User: The target is the exodeoxyribonuclease 7 small subunit from Myxococcia: MTAPDPALAPATDAAPRFEDLVGELEHIVAQLESGQLPLEKSLEAFERGMGLSKQAAAILDAAELKVEQLAGTATAPRTEPFDPR

The starting antibody Fv, numbered sequentially along each chain, is: VH: QVQLVQSGAEVKKPGASVKVSCKASGYTFTSFSISWVRQAPGQGLEWMGVIYYQSLELYAQKLQGRVTMTTDTSTSTAYMELRSLRSDDTAVYYCARLERAALSVWGQGTTVTVSS VL: DIQMTQSPSSLSASVGDRVTITCRASEDVSSWLSWYQQKPGKAPKLLIYAASTLYTGVPSRFSGSGSGTDFTLTISSLQPEDFATYYCQQSRALFTFGQGTKLEIK

Predicted structure:
């Protein structure tokens, strides 16, 4: 059995982890604050930072929805009739 | 497994250009940036630049104007082109994946020799 | 550019020794610092990022500390396979490597 083709990896390999997005965002902010980027590159880095922020927010929204689903499952237990016949 | 595989060694004359390729596998290429680092014989590591997905490139000041970094997402390959080569550009050239502001996975290196 | 200065430039130590390598930045780099190990003829390997976080698969005898301008890489009990050159790198303002520290094992 060979390792899976990376191009066929599950969608989760295409979706970065929240911690990686926040880490890259923090790093982009540090680069912007350093004063080392020319104006054009600063604008491009700022745009990338905004994109990272949107992706991180989307992950938080998805996690919130998942928590709501779990809470709904826990607060509405199903009962099945039991008839020992 | 995450892997970066670089193109083979090159011998060039002063004034020529070299373009080194770096093919990524084992991860989603567009999720991470690629940095390039070189090392002259017997010397330390020298950062050359980084290319972020979707067209942000940052280059070391010393190389500004002589270097171009690009990607081809259809082949998961990063490229570094160095123009107007000089003998002091003789080095091993590495690509590396930028992750958490550090270079987590490195290619095997490409030796570029510039001699007359 | 931020300059990164490593000390010492080289050292020799015995198996089992505690080894300390320092890295000083010319400007505050906060915790945007990483450490790499490079053996002759091989590509570098990441050891530590964010000044003190051990990268996956790196032996626990390696540790990093510091913030701002002064950073330390420590090997708590030196092993024969730790013979290598070690580099620090700041990533707060673009990227800059230190000049390297060569560790030789007696």
């Amino acid at each position: 059995m060979t390792a899976p083709d990376p191009a066929l990896a599950p969608a989760t390999d295409a979706a970065p982890r929240f911690e990686d997005l926040v880490g890259e965002l923090e790093h982009i902010v540090a680069q912007l604050e350093s004063g080392q980027l020319p104006l054009e590159k600063s604008l491009e880095a700022f745009e990338r930072g905004m994109g990272l922020s949107k992706q991180a927010a989307a992950i938080l929204d998805a996690a919130e929805l998942k928590v709501e689903q779990l809470a709904g499952t826990a607060t509405a237990p199903r009962t099945e009739p039991f008839d020992p016949r | 497994q995450v892997q970066l595989v670089q193109s083979g060694a090159e011998v060039k004359k002063p004034g020529a250009s070299v373009k080194v390729s770096c093919k990524a596998s084992g991860y989603t290429f567009t999720s991470f940036s690629i940095s390039w680092v070189r090392q002259a014989p017997g010397q330390g590591l020298e950062w050359m630049g980084v290319i972020y997905y979707q067209s942000l490139e940052l280059y070391a000041q010393k190389l500004q104007g002589r270097v171009t970094m690009t990607t081809d997402t259809s082949t998961s390959t990063a490229y570094m082109e160095l123009r107007s080569l000089r003998s002091d550009d003789t080095a091993v050239y590495y690509c590396a994946r930028l992750e958490r502001a550090a270079l987590s996975v490195w290619g095997q290196g490409t030796t570029v020799t510039v001699s007359s | 550019d931020i300059q990164m200065t490593q000390s010492p430039s080289s050292l020799s130590a015995s198996v089992g020794d505690r080894v300390t390598i320092t890295c000083r930045a010319s400007e505050d780099v906060s915790s945007w610092l990483s450490w790499y190990q490079q053996k002759p003829g091989k590509a570098p390997k990441l050891l530590i990022y964010a000044a003190s976080t051990l990268y996956t698969g790196v032996p626990s005898r390696f540790s990093g500390s510091g913030s701002g301008t002064d950073f330390t890489l420590t090997i708590s009990s030196l092993q024969p396979e730790d013979f290598a050159t070690y580099y620090c790198q700041q990533s707060r303002a673009l990227f800059t490597f230190g000049q390297g520290t060569k560790l030789e094992i007696k």

Expert: All structures and binding effects here are computed estimates, untested by experiment.

User: Is the variant with VH E57Q and A101L plus VL R92K and L94F predicted to bind better, worse or the same as the start?

Expert: Far worse, with no reliable placement on the target. VH E57Q removes the charge that pairs with target K41, and the other replacements alter residues contacting target H27 and Q31. Any of them could be responsible.

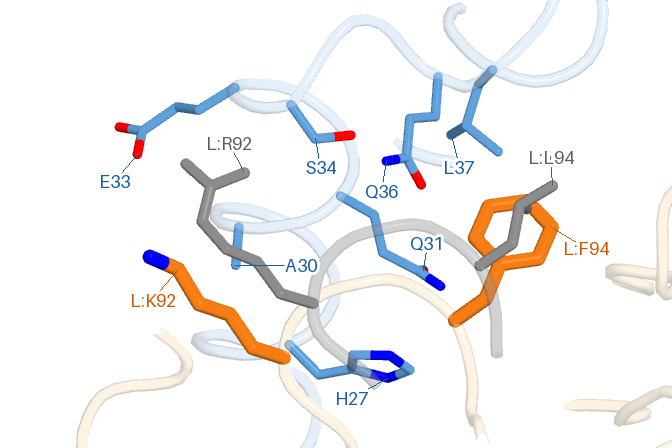
VL L94F and R92K are shown near target H27, Q31 and Q36, with old side chains gray, new ones orange and target residues blue. Here and below, any dashes link polar atoms that lie close in one sampled model; the discussion ignores those that don't recur across predictions.

User: Summarise the predicted binding consequence of VH G26Y and Y53K.

Expert: Essentially unaltered binding, so the start stays. VH position 26 has no lasting contact either way. VH K53 only grazes target R48, which the tyrosine's backbone hydrogen-bonds, and VH T28 loses its bond to target A14, apparently at little cost.

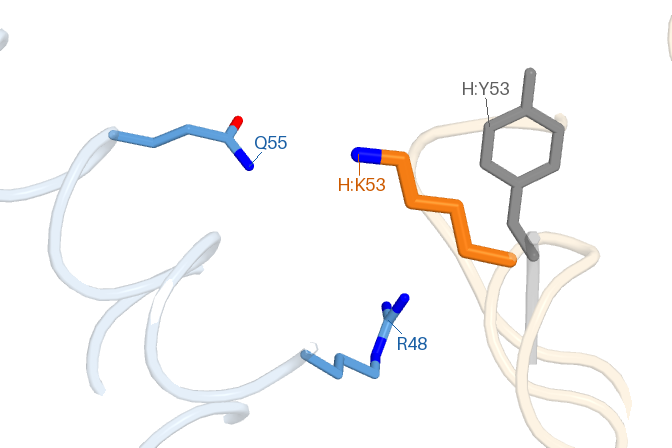
VH Y53K is shown with target R48 and Q55.

User: Are VL R92Y and A93G harmful or helpful to the modeled complex?

Expert: Helpful, and this variant becomes the running best. VL Y92 keeps a backbone hydrogen bond to target Q31 and lays its ring against target A30 and S34. VL G93 trades alanine's packing on target Q36 for another backbone bond to Q31. VH Y52 also gains a bond to that glutamine, while VL S91 loses one. A flat ring beside a flexible glycine may fit this helix end more closely, though their contributions aren't separated.

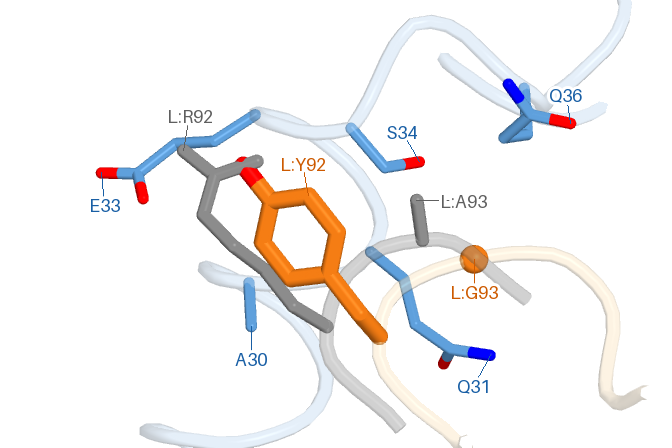
VL R92Y and A93G are shown with target A30, Q31, S34 and Q36.

User: Is VH Y27F, F29N and L98R with VL L94I predicted to be better, worse or the same as the running best?

Expert: Far worse, which the contacts don't explain. Where VH L98 brushes target H27, arginine hydrogen-bonds to it and forms a salt bridge with target E24. VL I94 gains a backbone bond to target Q36, while VH F27 and N29 contribute little contact. Burying the new charge may cost more than its bonds return.

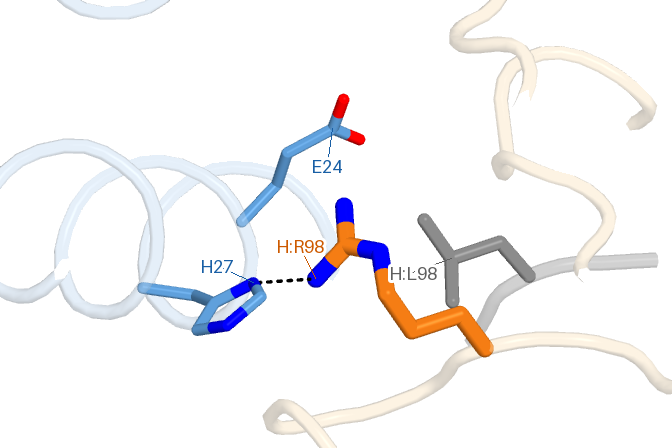
VH L98R is shown with target E24 and H27.

User: What binding consequence is expected from VH F32M and Y53F with VL E27Q and G93T?

Expert: Greatly reduced binding, without a dependable arrangement. In the running best, VH F32 rests on target D20, VH Y53 bonds to target R48, and VL E27 skims target Q36. One possibility is that a branched threonine disturbs the backbone bond from VL G93 to target Q31.

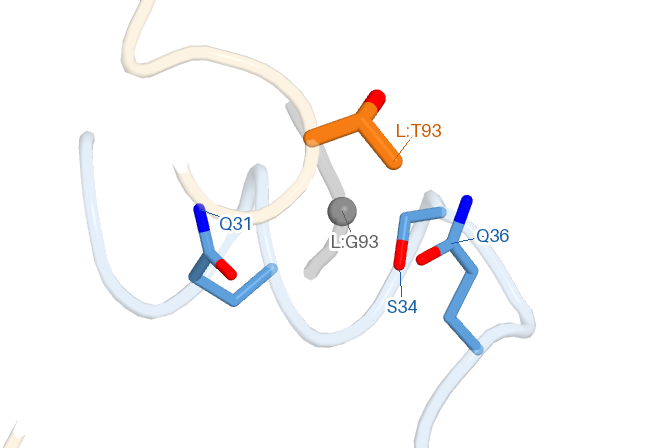
VL G93T is shown with target Q31, S34 and Q36.

User: Do VH S55G and L58M harm or help the predicted complex?

Expert: They harm it. VH position 55 stays at the edge of target E44. VH L58 packs against target L37 and K41, but methionine keeps only L37, suggesting that branched leucine fills this patch better. VH E99 also ends up near the like charge of target D20.

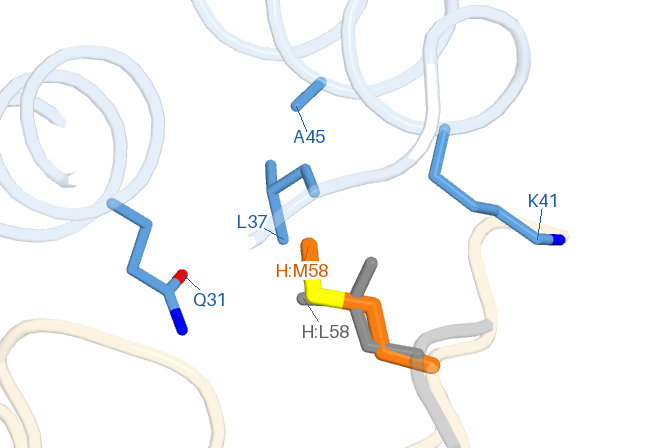
VH L58M is shown with target L37 and K41.

User: Is predicted binding better, worse or the same with VH T30D, S33D and L58S plus VL S91I?

Expert: Far worse, and no clear binding mode emerges. Serine is probably too small to replace VH L58 against target L37 and K41, and isoleucine may crowd the spot where the VL S91 backbone bonds to target H27. The aspartates add charge at positions previously without stable contacts.

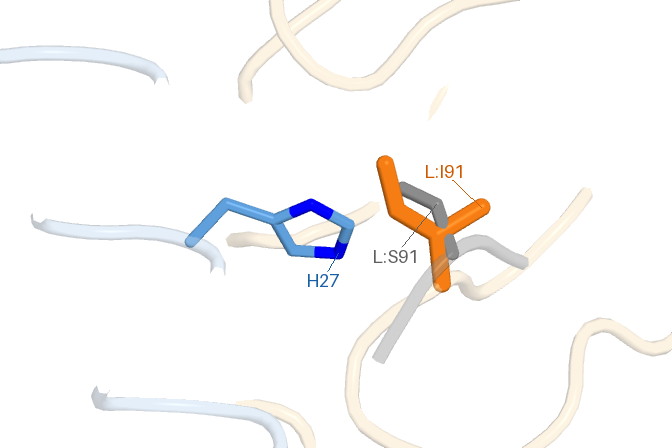
VL S91I is shown with target H27.

User: Summarise the expected effect of VH L58D with VL G93R.

Expert: Sharply reduced binding, with the antibody's position uncertain. Aspartate puts a charge where VH L58 meets hydrophobic target L37, and arginine adds bulk where VL G93 bonds to target Q31. Either could spoil the fit.

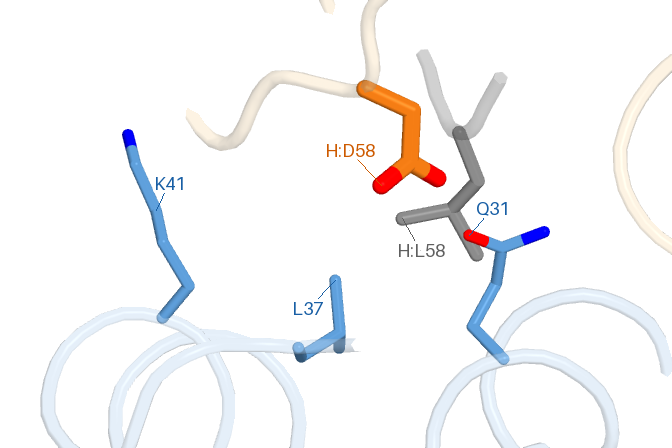
VH L58D is shown with target Q31, L37 and K41.

User: Is VH R100P with VL W32Y harmful or helpful in the predictions?

Expert: Very harmful, leaving no trustworthy complex. Proline removes the salt bridge from VH R100 to target D20 and constrains the loop. Tyrosine may also cover target E26, H27 and A30 less well than the broader VL W32.

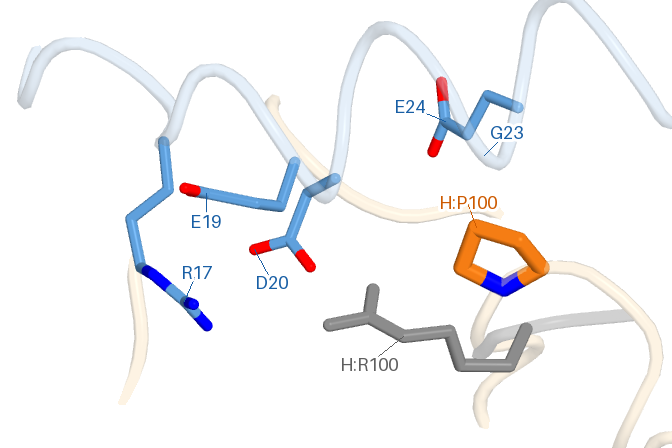
VH R100P, overlaid on the earlier design's pose, is shown with target R17, E19 and D20.

User: How do VH Y52F and VL S91F compare with the running best in predicted binding?

Expert: Far worse, with no settled placement. VH Y52 lies against target I28 and R48 and hydrogen-bonds to target Q31, which phenylalanine cannot do without the hydroxyl. A ring at VL 91 may also be too large beside target H27.

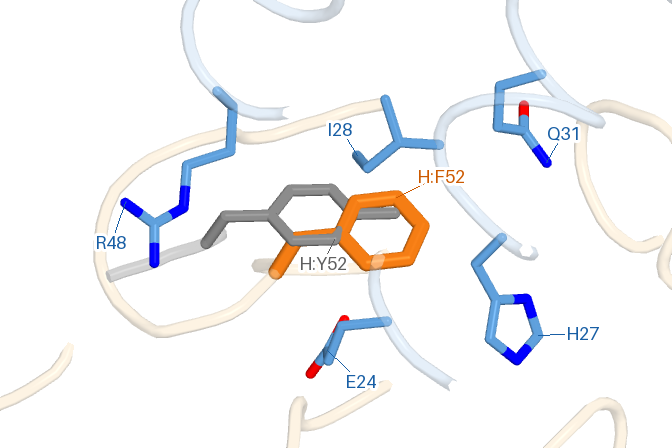
VH Y52F is shown with target I28, Q31 and R48.

User: What is the computed binding consequence of VH R100S with VL L33F?

Expert: Roughly unaltered binding, and neither replacement is kept. Serine loses the salt bridge from VH R100 to target D20, but also its repulsion with target R17, so the two may cancel. VL position 33 makes no sustained contact either way.

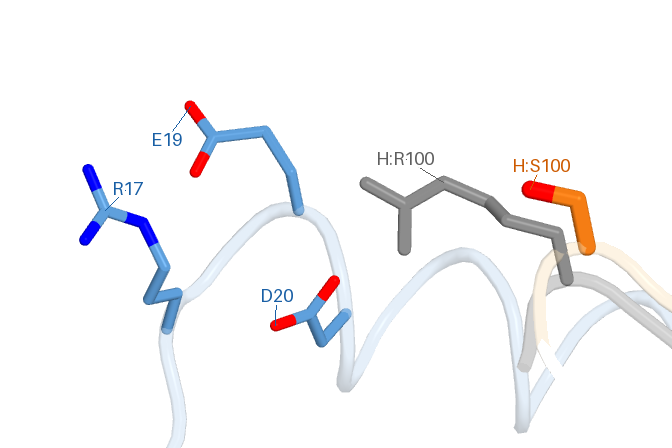
VH R100S is shown with target R17, E19 and D20.

User: Are VH F29S and F32L expected to harm or help?

Expert: To help, giving a new running best. VH F29 has no steady contact, whereas serine lightly meets target A14 through R17. VH L32 gives up phenylalanine's packing on target D20. These contacts hardly explain the gain, though smaller residues may let CDR-H1 settle more comfortably.

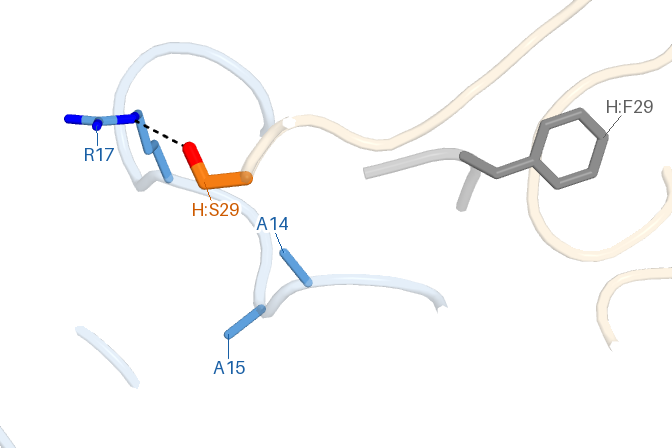
VH F29S is shown with target A14, A15 and R17, with the earlier binder overlaid on the variant's pose.

User: Is the VH T30L and L58P variant predicted to bind better, worse or the same?

Expert: Far worse. VH L30 loses threonine's packing on target D20 and only grazes target D13. VH P58 keeps target L37 but loses K41, and neighboring VH E57 loses its backbone bond to that lysine, suggesting that proline distorts this stretch. New VL contacts with target E33 and Q36 don't compensate.

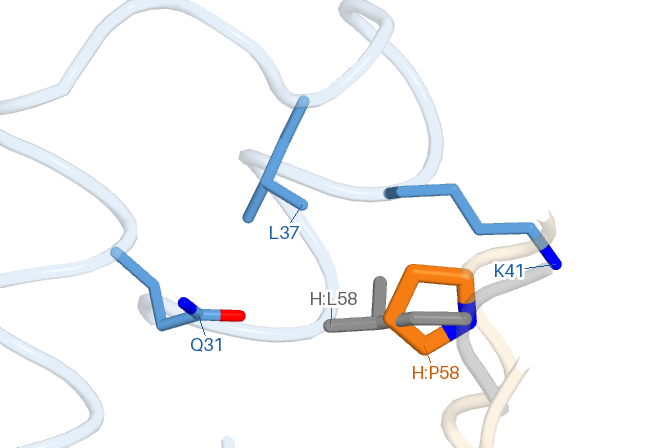
VH L58P is shown with target Q31, L37 and K41.

User: Summarise the modeled consequence of VH S29A with VL S91R.

Expert: Greatly reduced binding, with no well-defined complex. VH S29 has only light contacts to lose, while VL S91 bonds through its backbone to target H27. A long, charged arginine there seems the likelier problem, though it isn't tested alone.

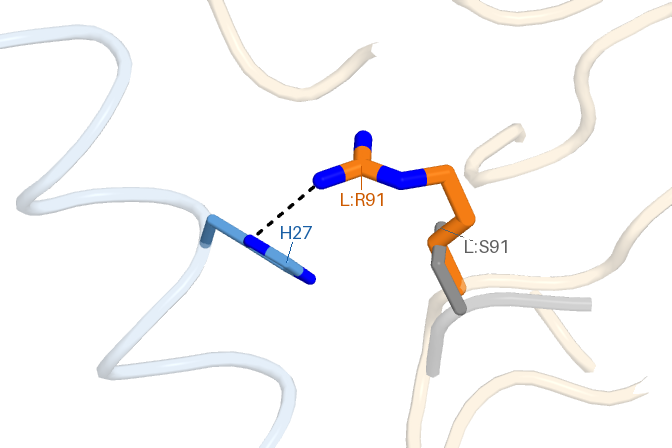
VL S91R is shown with target H27.

User: Are VH Y53G and R100G with VL G93H and L94G harmful or helpful to the predicted complex?

Expert: Very harmful, and the binding geometry is unresolved. The backbone bonds from VH Y53 to target R48 and from VL G93 to target Q31 are at stake, while the other two positions make only marginal contact. The added glycines may loosen the loops, and histidine may obstruct CDR-L3's approach.

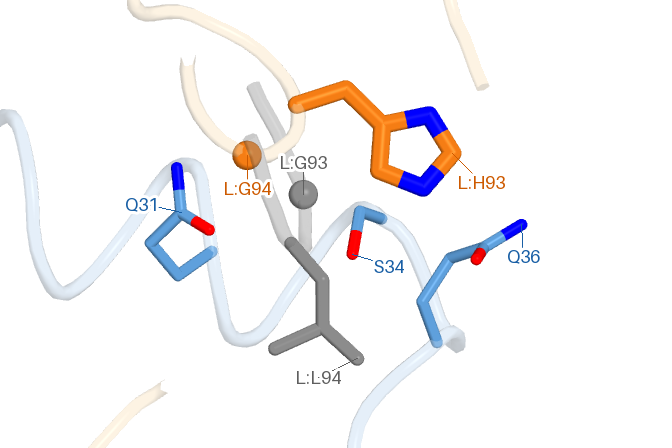
VL G93H and L94G are shown with target Q31, S34 and Q36.

User: Is VH L32Y, Q54A and S55G with VL S91T better, worse or the same for predicted binding?

Expert: Better, and all four enter the running best. VH Q54 only skims target R48 and Q55, but alanine packs against target L52 and bonds through its backbone to target E24 and R48. Small residues at VH 54 and 55 may let the loop move closer. VL T91 keeps the backbone bond to target H27 and adds one to Q31.

VH Y32, like the leucine, has no lasting contact, but VH S29 and S31 now engage target D20, and VH T30 meets target A14. The variant improves despite losing some packing on target R48 and the salt bridge from VH E57 to target K41. No single replacement can take the credit.

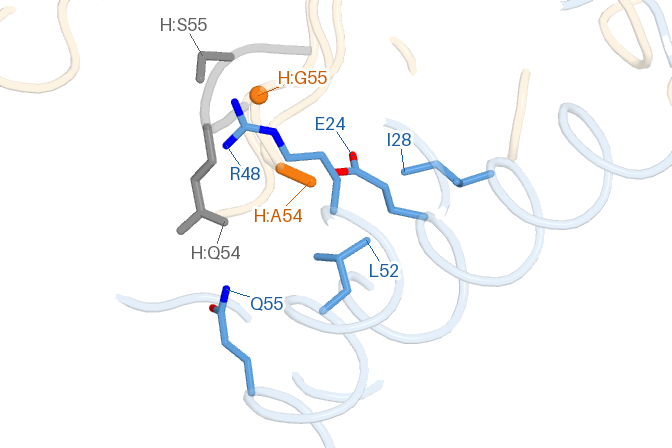
VH Q54A and S55G are shown with target E24, R48 and L52.

User: Summarise the predicted binding consequence of VH E99R with VL L33F.

Expert: About unaltered, so the running best stays. Arginine turns the repulsion between VH E99 and target D20 into a salt bridge, but sits near positive target R17, and VH S31 loses its packing on D20. These effects may offset each other. VL F33 again has no stable contact.

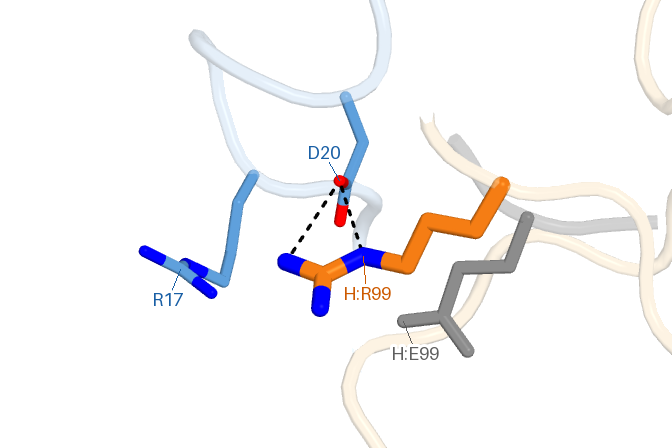
VH E99R is shown with target R17 and D20.

User: Which design is best overall, and what does this target want?

Expert: The best carries VH F29S, F32Y, Q54A and S55G with VL S91T, R92Y and A93G. It is predicted to bind far better than the start, through a confidently modeled interface: VH: QVQLVQSGAEVKKPGASVKVSCKASGYTSTSYSISWVRQAPGQGLEWMGVIYYAGLELYAQKLQGRVTMTTDTSTSTAYMELRSLRSDDTAVYYCARLERAALSVWGQGTTVTVSS VL: DIQMTQSPSSLSASVGDRVTITCRASEDVSSWLSWYQQKPGKAPKLLIYAASTLYTGVPSRFSGSGSGTDFTLTISSLQPEDFATYYCQQTYGLFTFGQGTKLEIK

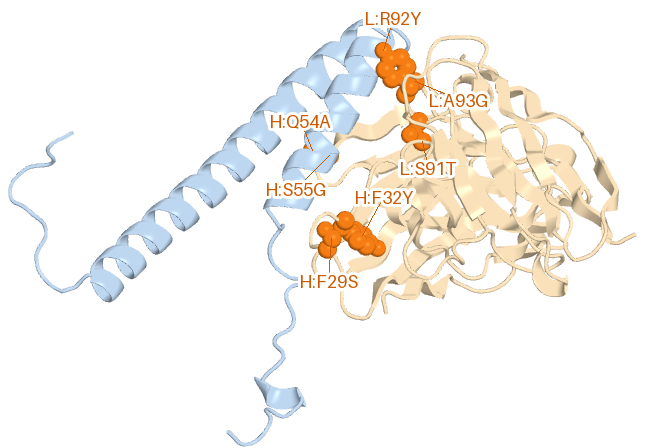
The whole final complex is shown with the target pale blue, the binder pale orange and side chains that differ from the start as orange spheres.

The predictions favor aromatic packing and close backbone hydrogen bonds around target H27 through S34. VL W32, Y92 and F95 supply the rings, with small serine or threonine at VL 91 and glycine at VL 93. In VH, they favor tyrosine at 52 against target E24, H27 and I28, small residues at 54 and 55 near target R48, and leucines at 56 and 58 against target I28, A45, L37 and K41. VH Y53 covers target P16, L21 and L52, while small polar CDR-H1 residues bond to target D20 and E24.

They disfavor bulky residues at VL 91 or 93, replacing VH L58, and prolines in the contacting loops, although each lesson comes from combined replacements. Arginine near target D20 brings no clear predicted gain, probably because target R17 lies alongside.